Design review of a minibinder against elongation factor Ts

The binder covers a surface of Bacillota elongation factor Ts formed by strands, helices and loops, where nonpolar side chains lie alongside several acidic ones.

Target sequence: MAITAAMVKDLREKTGAGMMDCKKALTAVDGDVAKAIDYLREKGIAKAEKKAGRVAAEGAVTAYVSEDAKVGALVEINCETDFAAGNDQFRTLTAKVAKHIADVKPADLDALNNSEIDGKKVSDLITEATATIGEKISLRRFVCYQTEGRLASYIHMGGKIGVLVNLTGGDAELGKDVAMQIAAAAPAAINRDGVDAAALEHEKEVLRKQAEEEGKPAKIIERMVEGRINKFYKEVCLNEQVFVKDPDKTIQDILGDTVVTEFTRFQLGEGIEKKQEDFAAEVKAQMQ

Starting binder sequence: EAERFRITIRRLRRIMRRALRNGNSRDALELFRYLLRLYNQAGPRGRRELKRLIREFVELYFQ

Computed backbone of the complex, before any changes:
Amino acid sequence: MAITAAMVKDLREKTGAGMMDCKKALTAVDGDVAKAIDYLREKGIAKAEKKAGRVAAEGAVTAYVSEDAKVGALVEINCETDFAAGNDQFRTLTAKVAKHIADVKPADLDALNNSEIDGKKVSDLITEATATIGEKISLRRFVCYQTEGRLASYIHMGGKIGVLVNLTGGDAELGKDVAMQIAAAAPAAINRDGVDAAALEHEKEVLRKQAEEEGKPAKIIERMVEGRINKFYKEVCLNEQVFVKDPDKTIQDILGDTVVTEFTRFQLGEGIEKKQEDFAAEVKAQMQ
Amino acid sequence: EAERFRITIRRLRRIMRRALRNGNSRDALELFRYLLRLYNQAGPRGRRELKRLIREFVELYFQ
Repeated sequence: MAITAAMVKDLREKTGAGMMDCKKALTAVDGDVAKAIDYLREKGIAKAEKKAGRVAAEGAVTAYVSEDAKVGALVEINCETDFAAGNDQFRTLTAKVAKHIADVKPADLDALNNSEIDGKKVSDLITEATATIGEKISLRRFVCYQTEGRLASYIHMGGKIGVLVNLTGGDAELGKDVAMQIAAAAPAAINRDGVDAAALEHEKEVLRKQAEEEGKPAKIIERMVEGRINKFYKEVCLNEQVFVKDPDKTIQDILGDTVVTEFTRFQLGEGIEKKQEDFAAEVKAQMQ
Repeated sequence: EAERFRITIRRLRRIMRRALRNGNSRDALELFRYLLRLYNQAGPRGRRELKRLIREFVELYFQ
């Protein structure tokens, strides 16, 4: 049996052993992963505790919004590779889970995992998909919104970014435009009141240091920071952002009397992707 | 001044097209957010040129 790089990568992720040791083990047992793990244990070279878990930072962010736009969900489900993320079974699963969240409105991830679709727990559906696709699949996070106004969603590049936004009114086009804005410009808050105090103070300190490096007199630095912080607000507050489809307008301008009450933006793998860079470099070095 | 700015815009457009061609969503989004920051800092003339670039990016990447 020909030992592929993918097989060696998989064994290394499971055991923590070096790439050449994993290749040797797989070769010795003719590609049988279970026997290769035993082989590595017998040789005393597996480092399972150090690198035991698989990293799943691929997948899709998926949205569902009801026909009347009153109920909706946004969910991130991860897998290990972009190829698995494009799999029809994976895509069907993510769509089914998104709609299910809107139907059942689970309070948290535990409730979601224990809830049932057609008599099966969601956690069991994830396990079944893992077994069939052969990659770790994780139900990572979700939100569910209900509104007397209108929900809108936007999904970018097949689920690389997803947005769910709650508006007090407006039409479908307005909702789509606002959702796309959130995806593109990644606001931190709806307005200035929503900006995290620690994030604001951090930005002020960055701006203060920049003014000092420019050689500005200490007596004017605080006024300069105050003026520059207004530009920060225009970057991170949705309502103050320039509308990317028509930068002559702000989001507040296109909203008019409509109010955005809440939004969620998920970027696929955000917060978990750093291990991929280290692994890729390590594989290249050992296989070259 | 005006010529230097046009050169900067041409360079940004080339960088944008390279990022979109490479397909790296994170790099493309970081570049777009940088472009928006430039727009917010620019005067009226700079905003006109950056507006065209922003619209081009939106059409190519966000559709």

All structures and effects on binding described here come from a predictive model, with nothing measured at the bench.

The starting design, a helical minibinder of 63 residues, meets the target through its second and third helices. Target residues mentioned below are all numbered above 150. Each trial mutates the running best, which at first is the starting design.

Trial 1. Tyr39Ile and Tyr61Trp change two aromatic residues. Tyr39, in helix 2, rests against target Val242 and Pro247 and hydrogen-bonds to the Pro247 backbone, while Tyr61, in helix 3, lies against His156 and Met157. The pair is predicted to be severely damaging and is dropped. No reliable bound arrangement emerges. Isoleucine cannot make tyrosine's hydrogen bond and tryptophan needs more room, so either could be responsible.

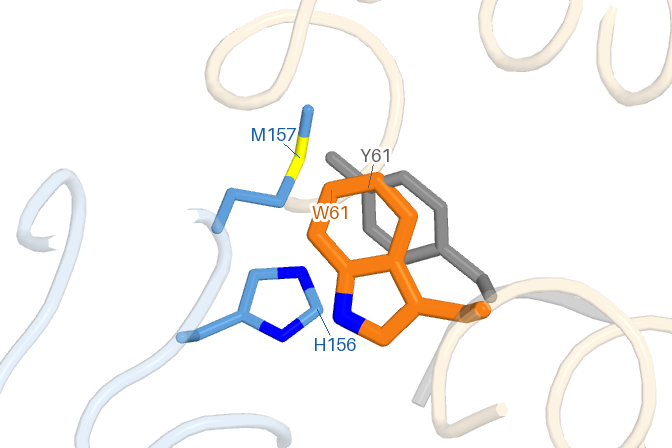
Tyr61Trp, with the old side chain in gray, the new one in orange, and target His156 and Met157 in blue. Here and below, any dashes link polar atoms that lie close in one sampled model; the text counts only contacts that most of the models share.

Trial 2. Arg37Tyr replaces a helix 2 arginine that leans on target Glu235 and forms a salt bridge with it. The mutation is predicted to be damaging and is not kept. Tyrosine only grazes Glu235, and the bridge from binder Arg55 to Asp246 also disappears. Lost charge pairing is the likely cost.

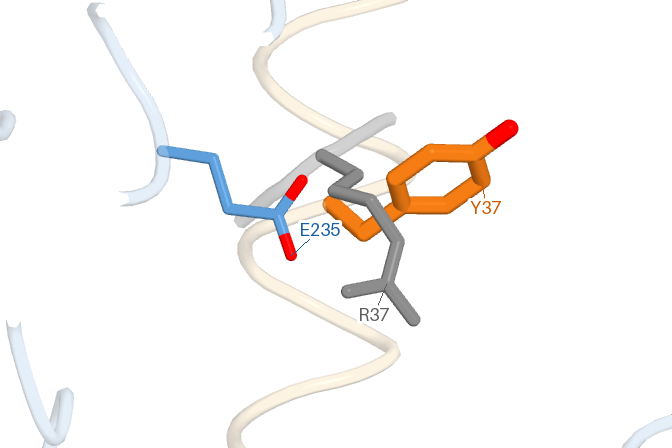
Arg37Tyr beside target Glu235.

Trial 3. Gln41Arg alters a helix 2 residue that brushes target Lys231. Phe62Gln, in helix 3, replaces a residue whose ring meets His156, Met180 and Ala184 and whose backbone hydrogen-bonds to Tyr154. Together they are predicted to be damaging, so the starting design stands. Gln62 retains only Met180, Arg41 brings positive charge near Lys231, and the salt bridges of binder Arg26 and Arg55 vanish. Both reduced packing and repulsion may contribute.

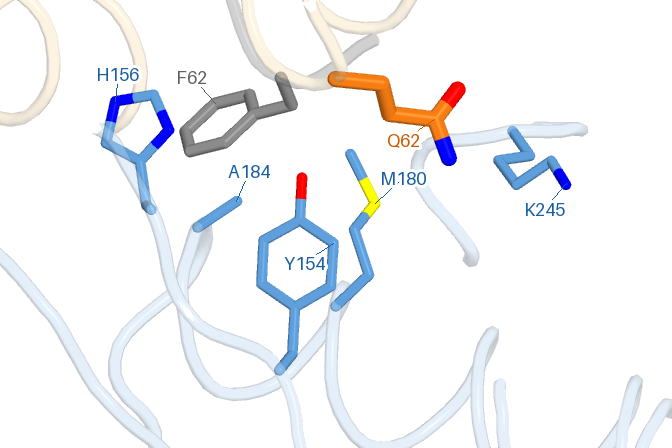
Phe62Gln among target Tyr154, His156, Met180 and Ala184.

Trial 4. Phe62Trp changes that same ring, next to target His156, Met180 and Ala184, on its own. It is predicted to be advantageous and enters the running best. Tryptophan lies against Tyr154, His156, Ile161, Ala183 and Ala184. Its broader ring probably fills this site more completely, outweighing the absence in this model of the Met180 contact, the backbone hydrogen bond and the Arg55 salt bridge.

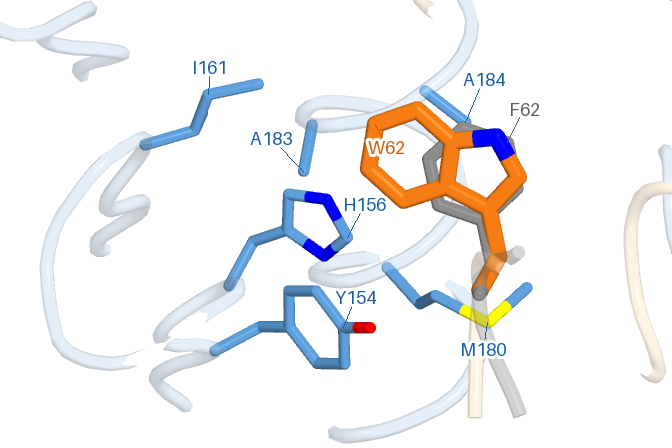
Phe62Trp with target Tyr154, His156, Ile161, Met180, Ala183 and Ala184.

Trial 5. Arg18Lys replaces the helix 1 partner in a salt bridge with target Glu282, and Tyr39Gln removes the ring lying on Val242 and Pro247. Predicted to be damaging, the combination is set aside. Lys18 makes no lasting contact, while Gln39 scarcely reaches either neighbor and lacks the hydrogen bond to Pro247. Glutamine seems a poor substitute for tyrosine's reach and flat surface, although the lost bridge may matter too.

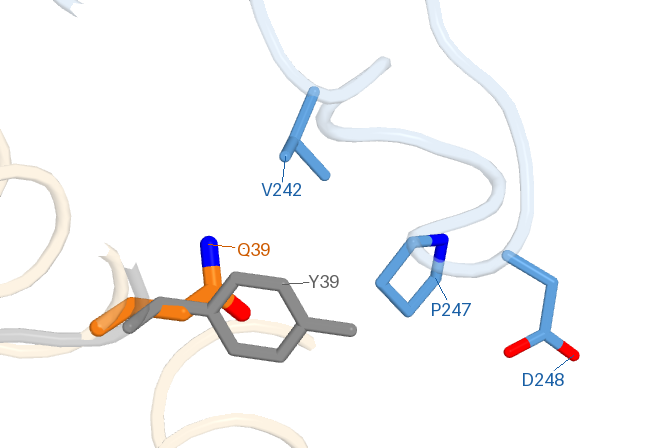
Tyr39Gln near target Val242, Pro247 and Asp248.

Trial 6. Phe32Met changes a helix 2 ring seated on target Ala184 and Val244. Lys51Phe changes a helix 3 residue that touches Pro247 and pairs with Asp248. The result is predicted to be damaging, and neither mutation is retained. Met32 keeps only Ala184. Phe51 contacts Val244, Asp246 and Pro247 but cannot form the salt bridge, and binder Tyr39 loses its packing against Pro247. The added nonpolar contact apparently fails to repay these losses.

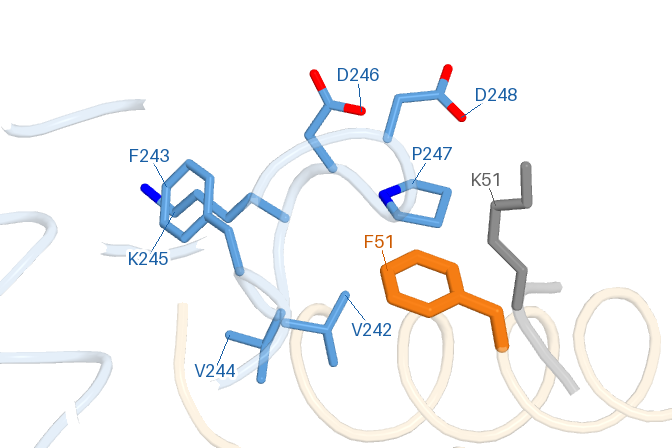
Lys51Phe along the target stretch from Val242 to Asp248.

Trial 7. Asp27Pro affects a helix 2 residue resting on target Phe279, and Arg55Lys a helix 3 residue that now only skims Asp246. These mutations are predicted to be tolerated, leaving the running best unchanged. Pro27 has no stable contact, and Lys55 lightly touches Lys245 and Pro247. Proline often disrupts helices, but a position near the start of one may accommodate it.

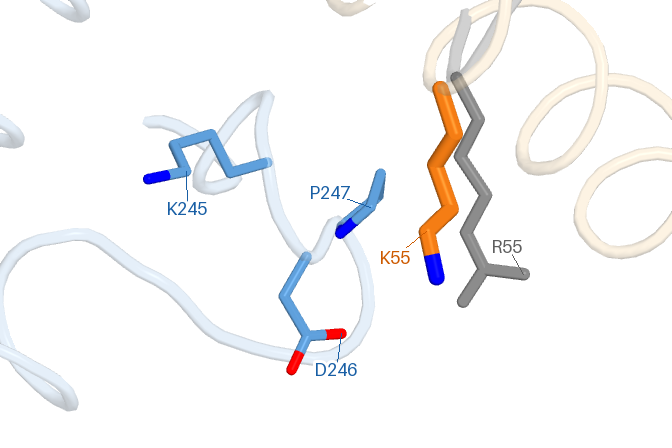
Arg55Lys beside target Lys245, Asp246 and Pro247.

Trial 8. Arg37Gln and Lys51Glu replace the residues that form salt bridges with target Glu235 and Asp248, respectively. The pair is predicted to be damaging and is discarded. Gln37 still lies against Glu235 and hydrogen-bonds to it and to Lys284. Glu51 stays on Pro247 but places negative charge near Asp246 and Asp248. Losing both bridges while adding repulsion plausibly explains the outcome, though each mutation's share is unknown.

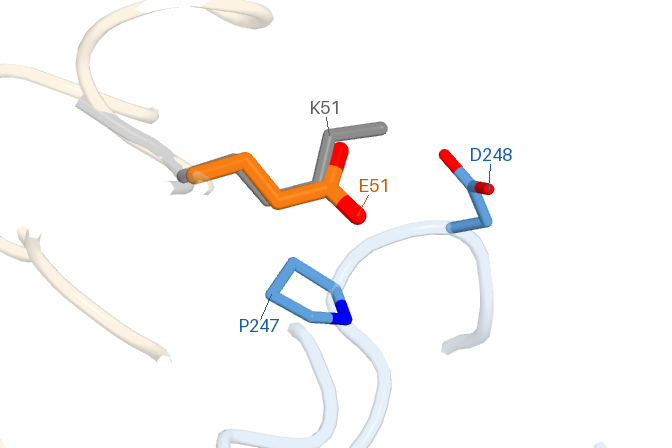
Lys51Glu with target Pro247 and Asp248.

Trial 9. Ala19Val enlarges a helix 1 residue that has no persistent target contact. It is predicted to be tolerated and is not carried forward. Valine reaches target Phe279, but this extra contact appears to add little.

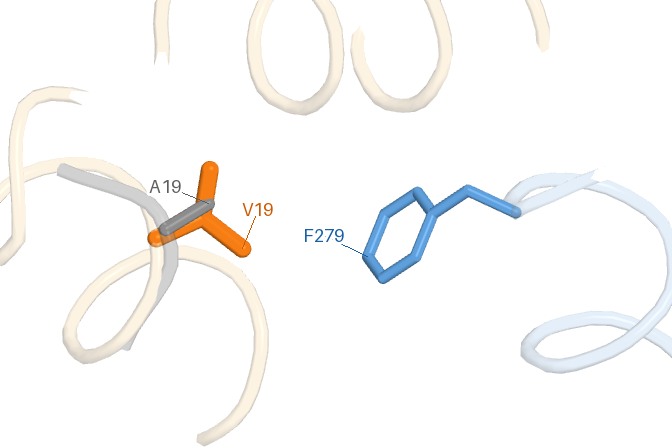
Ala19Val next to target Phe279.

Trial 10. Arg18Asp reverses the charge paired with target Glu282, and Leu36Asp replaces a helix 2 leucine nestled against Ala185 and Val244. This combination is predicted to be severely damaging, and the running best stands. The binder can no longer be placed with confidence. Burying a carboxylate against nonpolar residues is probably costly, and repulsion between Asp18 and Glu282 could add to the penalty.

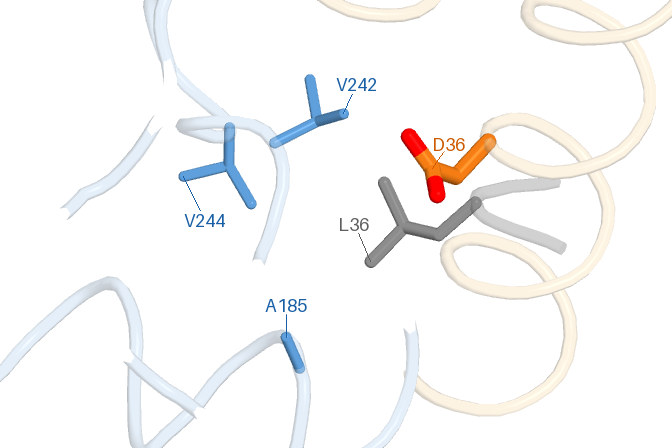
Leu36Asp among target Ala185, Val242 and Val244.

Trial 11. Ile15Ala shortens a helix 1 residue lying against target Phe279 and Gln286, while Glu30Ala shortens a helix 2 residue that grazes Gln276, Phe279 and Ala280. Together they are predicted to be advantageous, and both join the running best. Ala15 meets Met287, Ala30 lightly touches Phe279, Glu282, Val283 and Gln286, and binder Asp27 gains a hydrogen bond to Gln286 despite nearing the like-charged Glu282. Smaller side chains and one less negative charge may let the target's C-terminal segment settle more comfortably, but neither mutation can be credited alone.

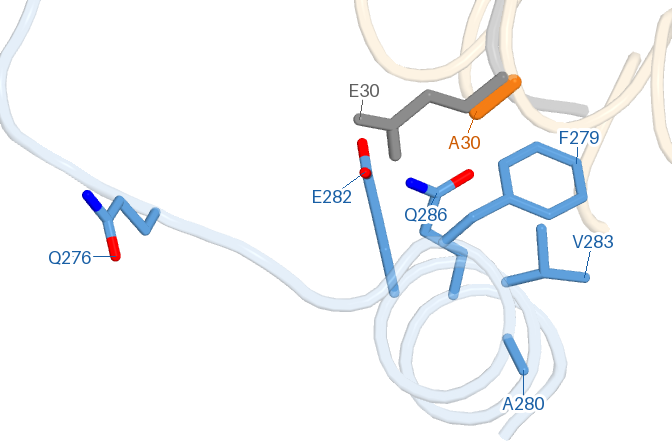
Glu30Ala with target Gln276, Phe279, Ala280, Glu282, Val283 and Gln286.

Trial 12. Ser25Val changes a helix 2 serine in faint contact with target Met157. The mutation is predicted to be tolerated, and the running best keeps its serine. Valine sits against Met157, Lys160 and Ile161, while binder Leu12 and Ala15 lose contact with Met287. The gains and losses may roughly cancel.

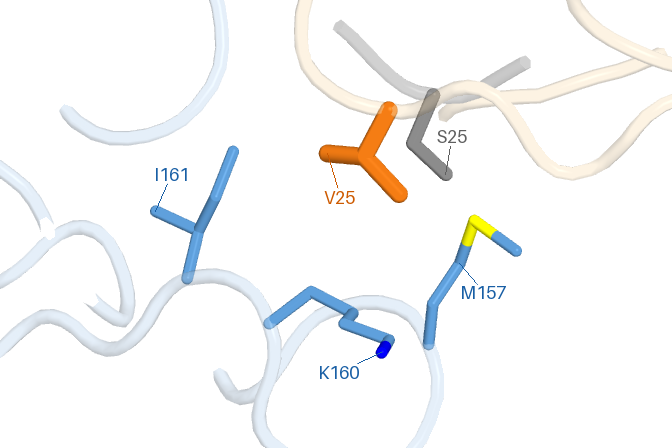
Ser25Val beside target Met157, Lys160 and Ile161.

Trial 13. Leu20Val, at a helix 1 position without steady target contact, is combined with Ser25Val, at the serine that brushes target Met157. The pair is predicted to be advantageous, and both mutations are adopted. Val25 touches Met157 and Lys160, while Val20 still has no lasting partner on the target. Comparison with trial 12 suggests that Leu20Val helps, at least alongside Val25. The contacts do not explain why, though altered packing within the binder is possible.

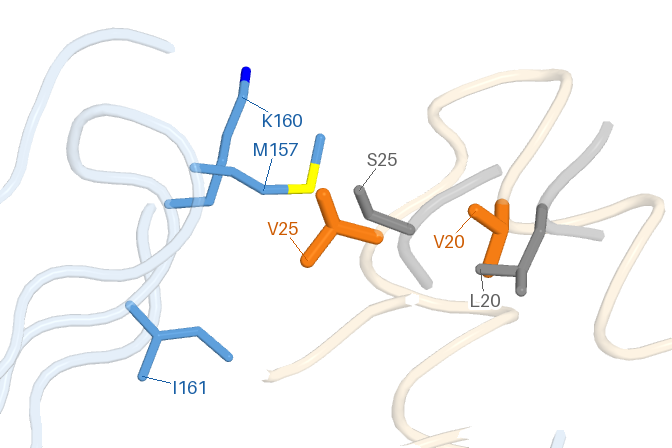
Ser25Val and Leu20Val, with target Met157, Lys160 and Ile161.

Trial 14. Arg26Glu and Arg33Gln replace two helix 2 arginines, the first bridging to target Glu273 and the second just reaching Ala184 and Ala186. Predicted to be tolerated, they leave the running best as it is. Glu26 only skims Gln267 and Lys274, while Gln33 hydrogen-bonds to the Ala184 backbone. The lost bridge may be worth little, or the new bond may offset it.

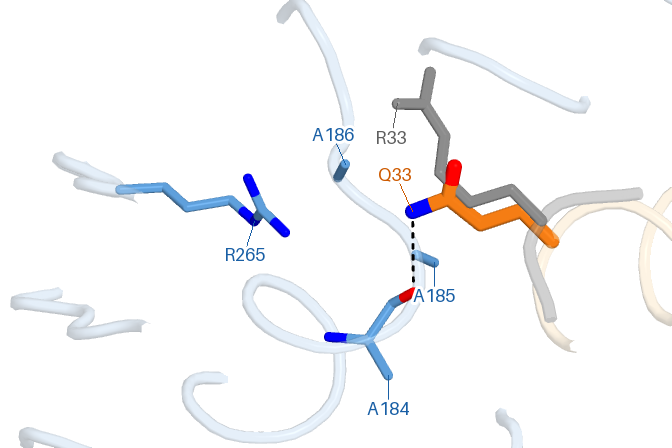
Arg33Gln near target Ala184, Ala185, Ala186 and Arg265.

Trial 15. Arg55Gln changes a helix 3 residue that by now has no stable target contact. It is predicted to be tolerated and is not adopted. Glutamine hydrogen-bonds to the backbone of target Lys245 and rests on Pro247. Taken with trial 7, this suggests that position 55 is permissive.

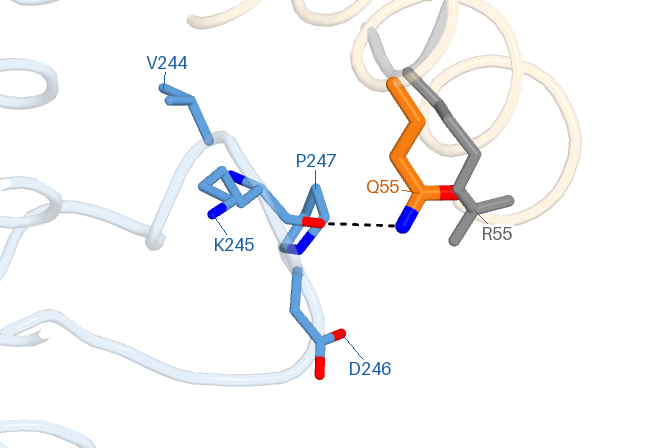
Arg55Gln alongside target Val244, Lys245, Asp246 and Pro247.

The best design overall carries Ile15Ala, Leu20Val, Ser25Val, Glu30Ala and Phe62Trp. Together these are predicted to be strongly advantageous over the start, and the interface is modelled with confidence.

Final binder sequence: EAERFRITIRRLRRAMRRAVRNGNVRDALALFRYLLRLYNQAGPRGRRELKRLIREFVELYWQ

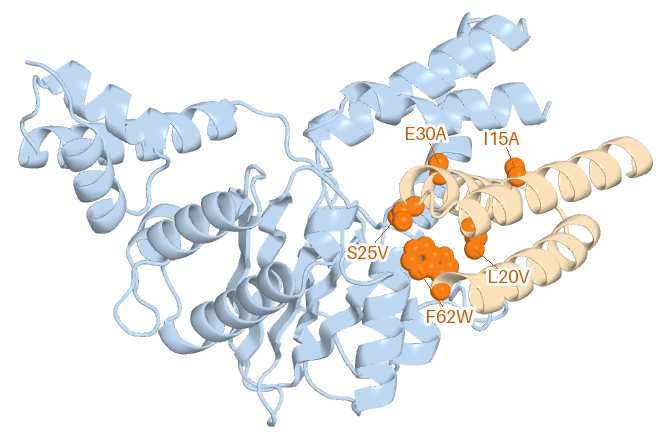
The whole final complex, with the target in pale blue, the binder in pale orange and the side chains that differ from the start as orange spheres.

Against this target, the predictions favor a nonpolar face on binder helices 2 and 3. Leu29 covers target Ile161, while Phe32, Leu36, Ile54 and Val58 gather around Val244. The clearest single preference is for a large aromatic at position 62, where tryptophan spans target Tyr154, His156, Ile161, Met180, Ala183 and Ala184. Tyr39 and Tyr61 each combine ring packing with a hydrogen bond, to target Pro247 and His156 respectively.

Around that face, the predictions favor positive side chains at binder positions 37 and 51, opposite Glu235 and Asp248, whereas Arg26 and Arg55 appear replaceable. Alanines at 15 and 30 are favored as a pair, as are valines at 20 and 25. The models argue against removing the charge at 37, placing acids at 36 or 51, and giving up the rings at 32, 39 or 62, although all but the first of these cautions rest on paired mutations.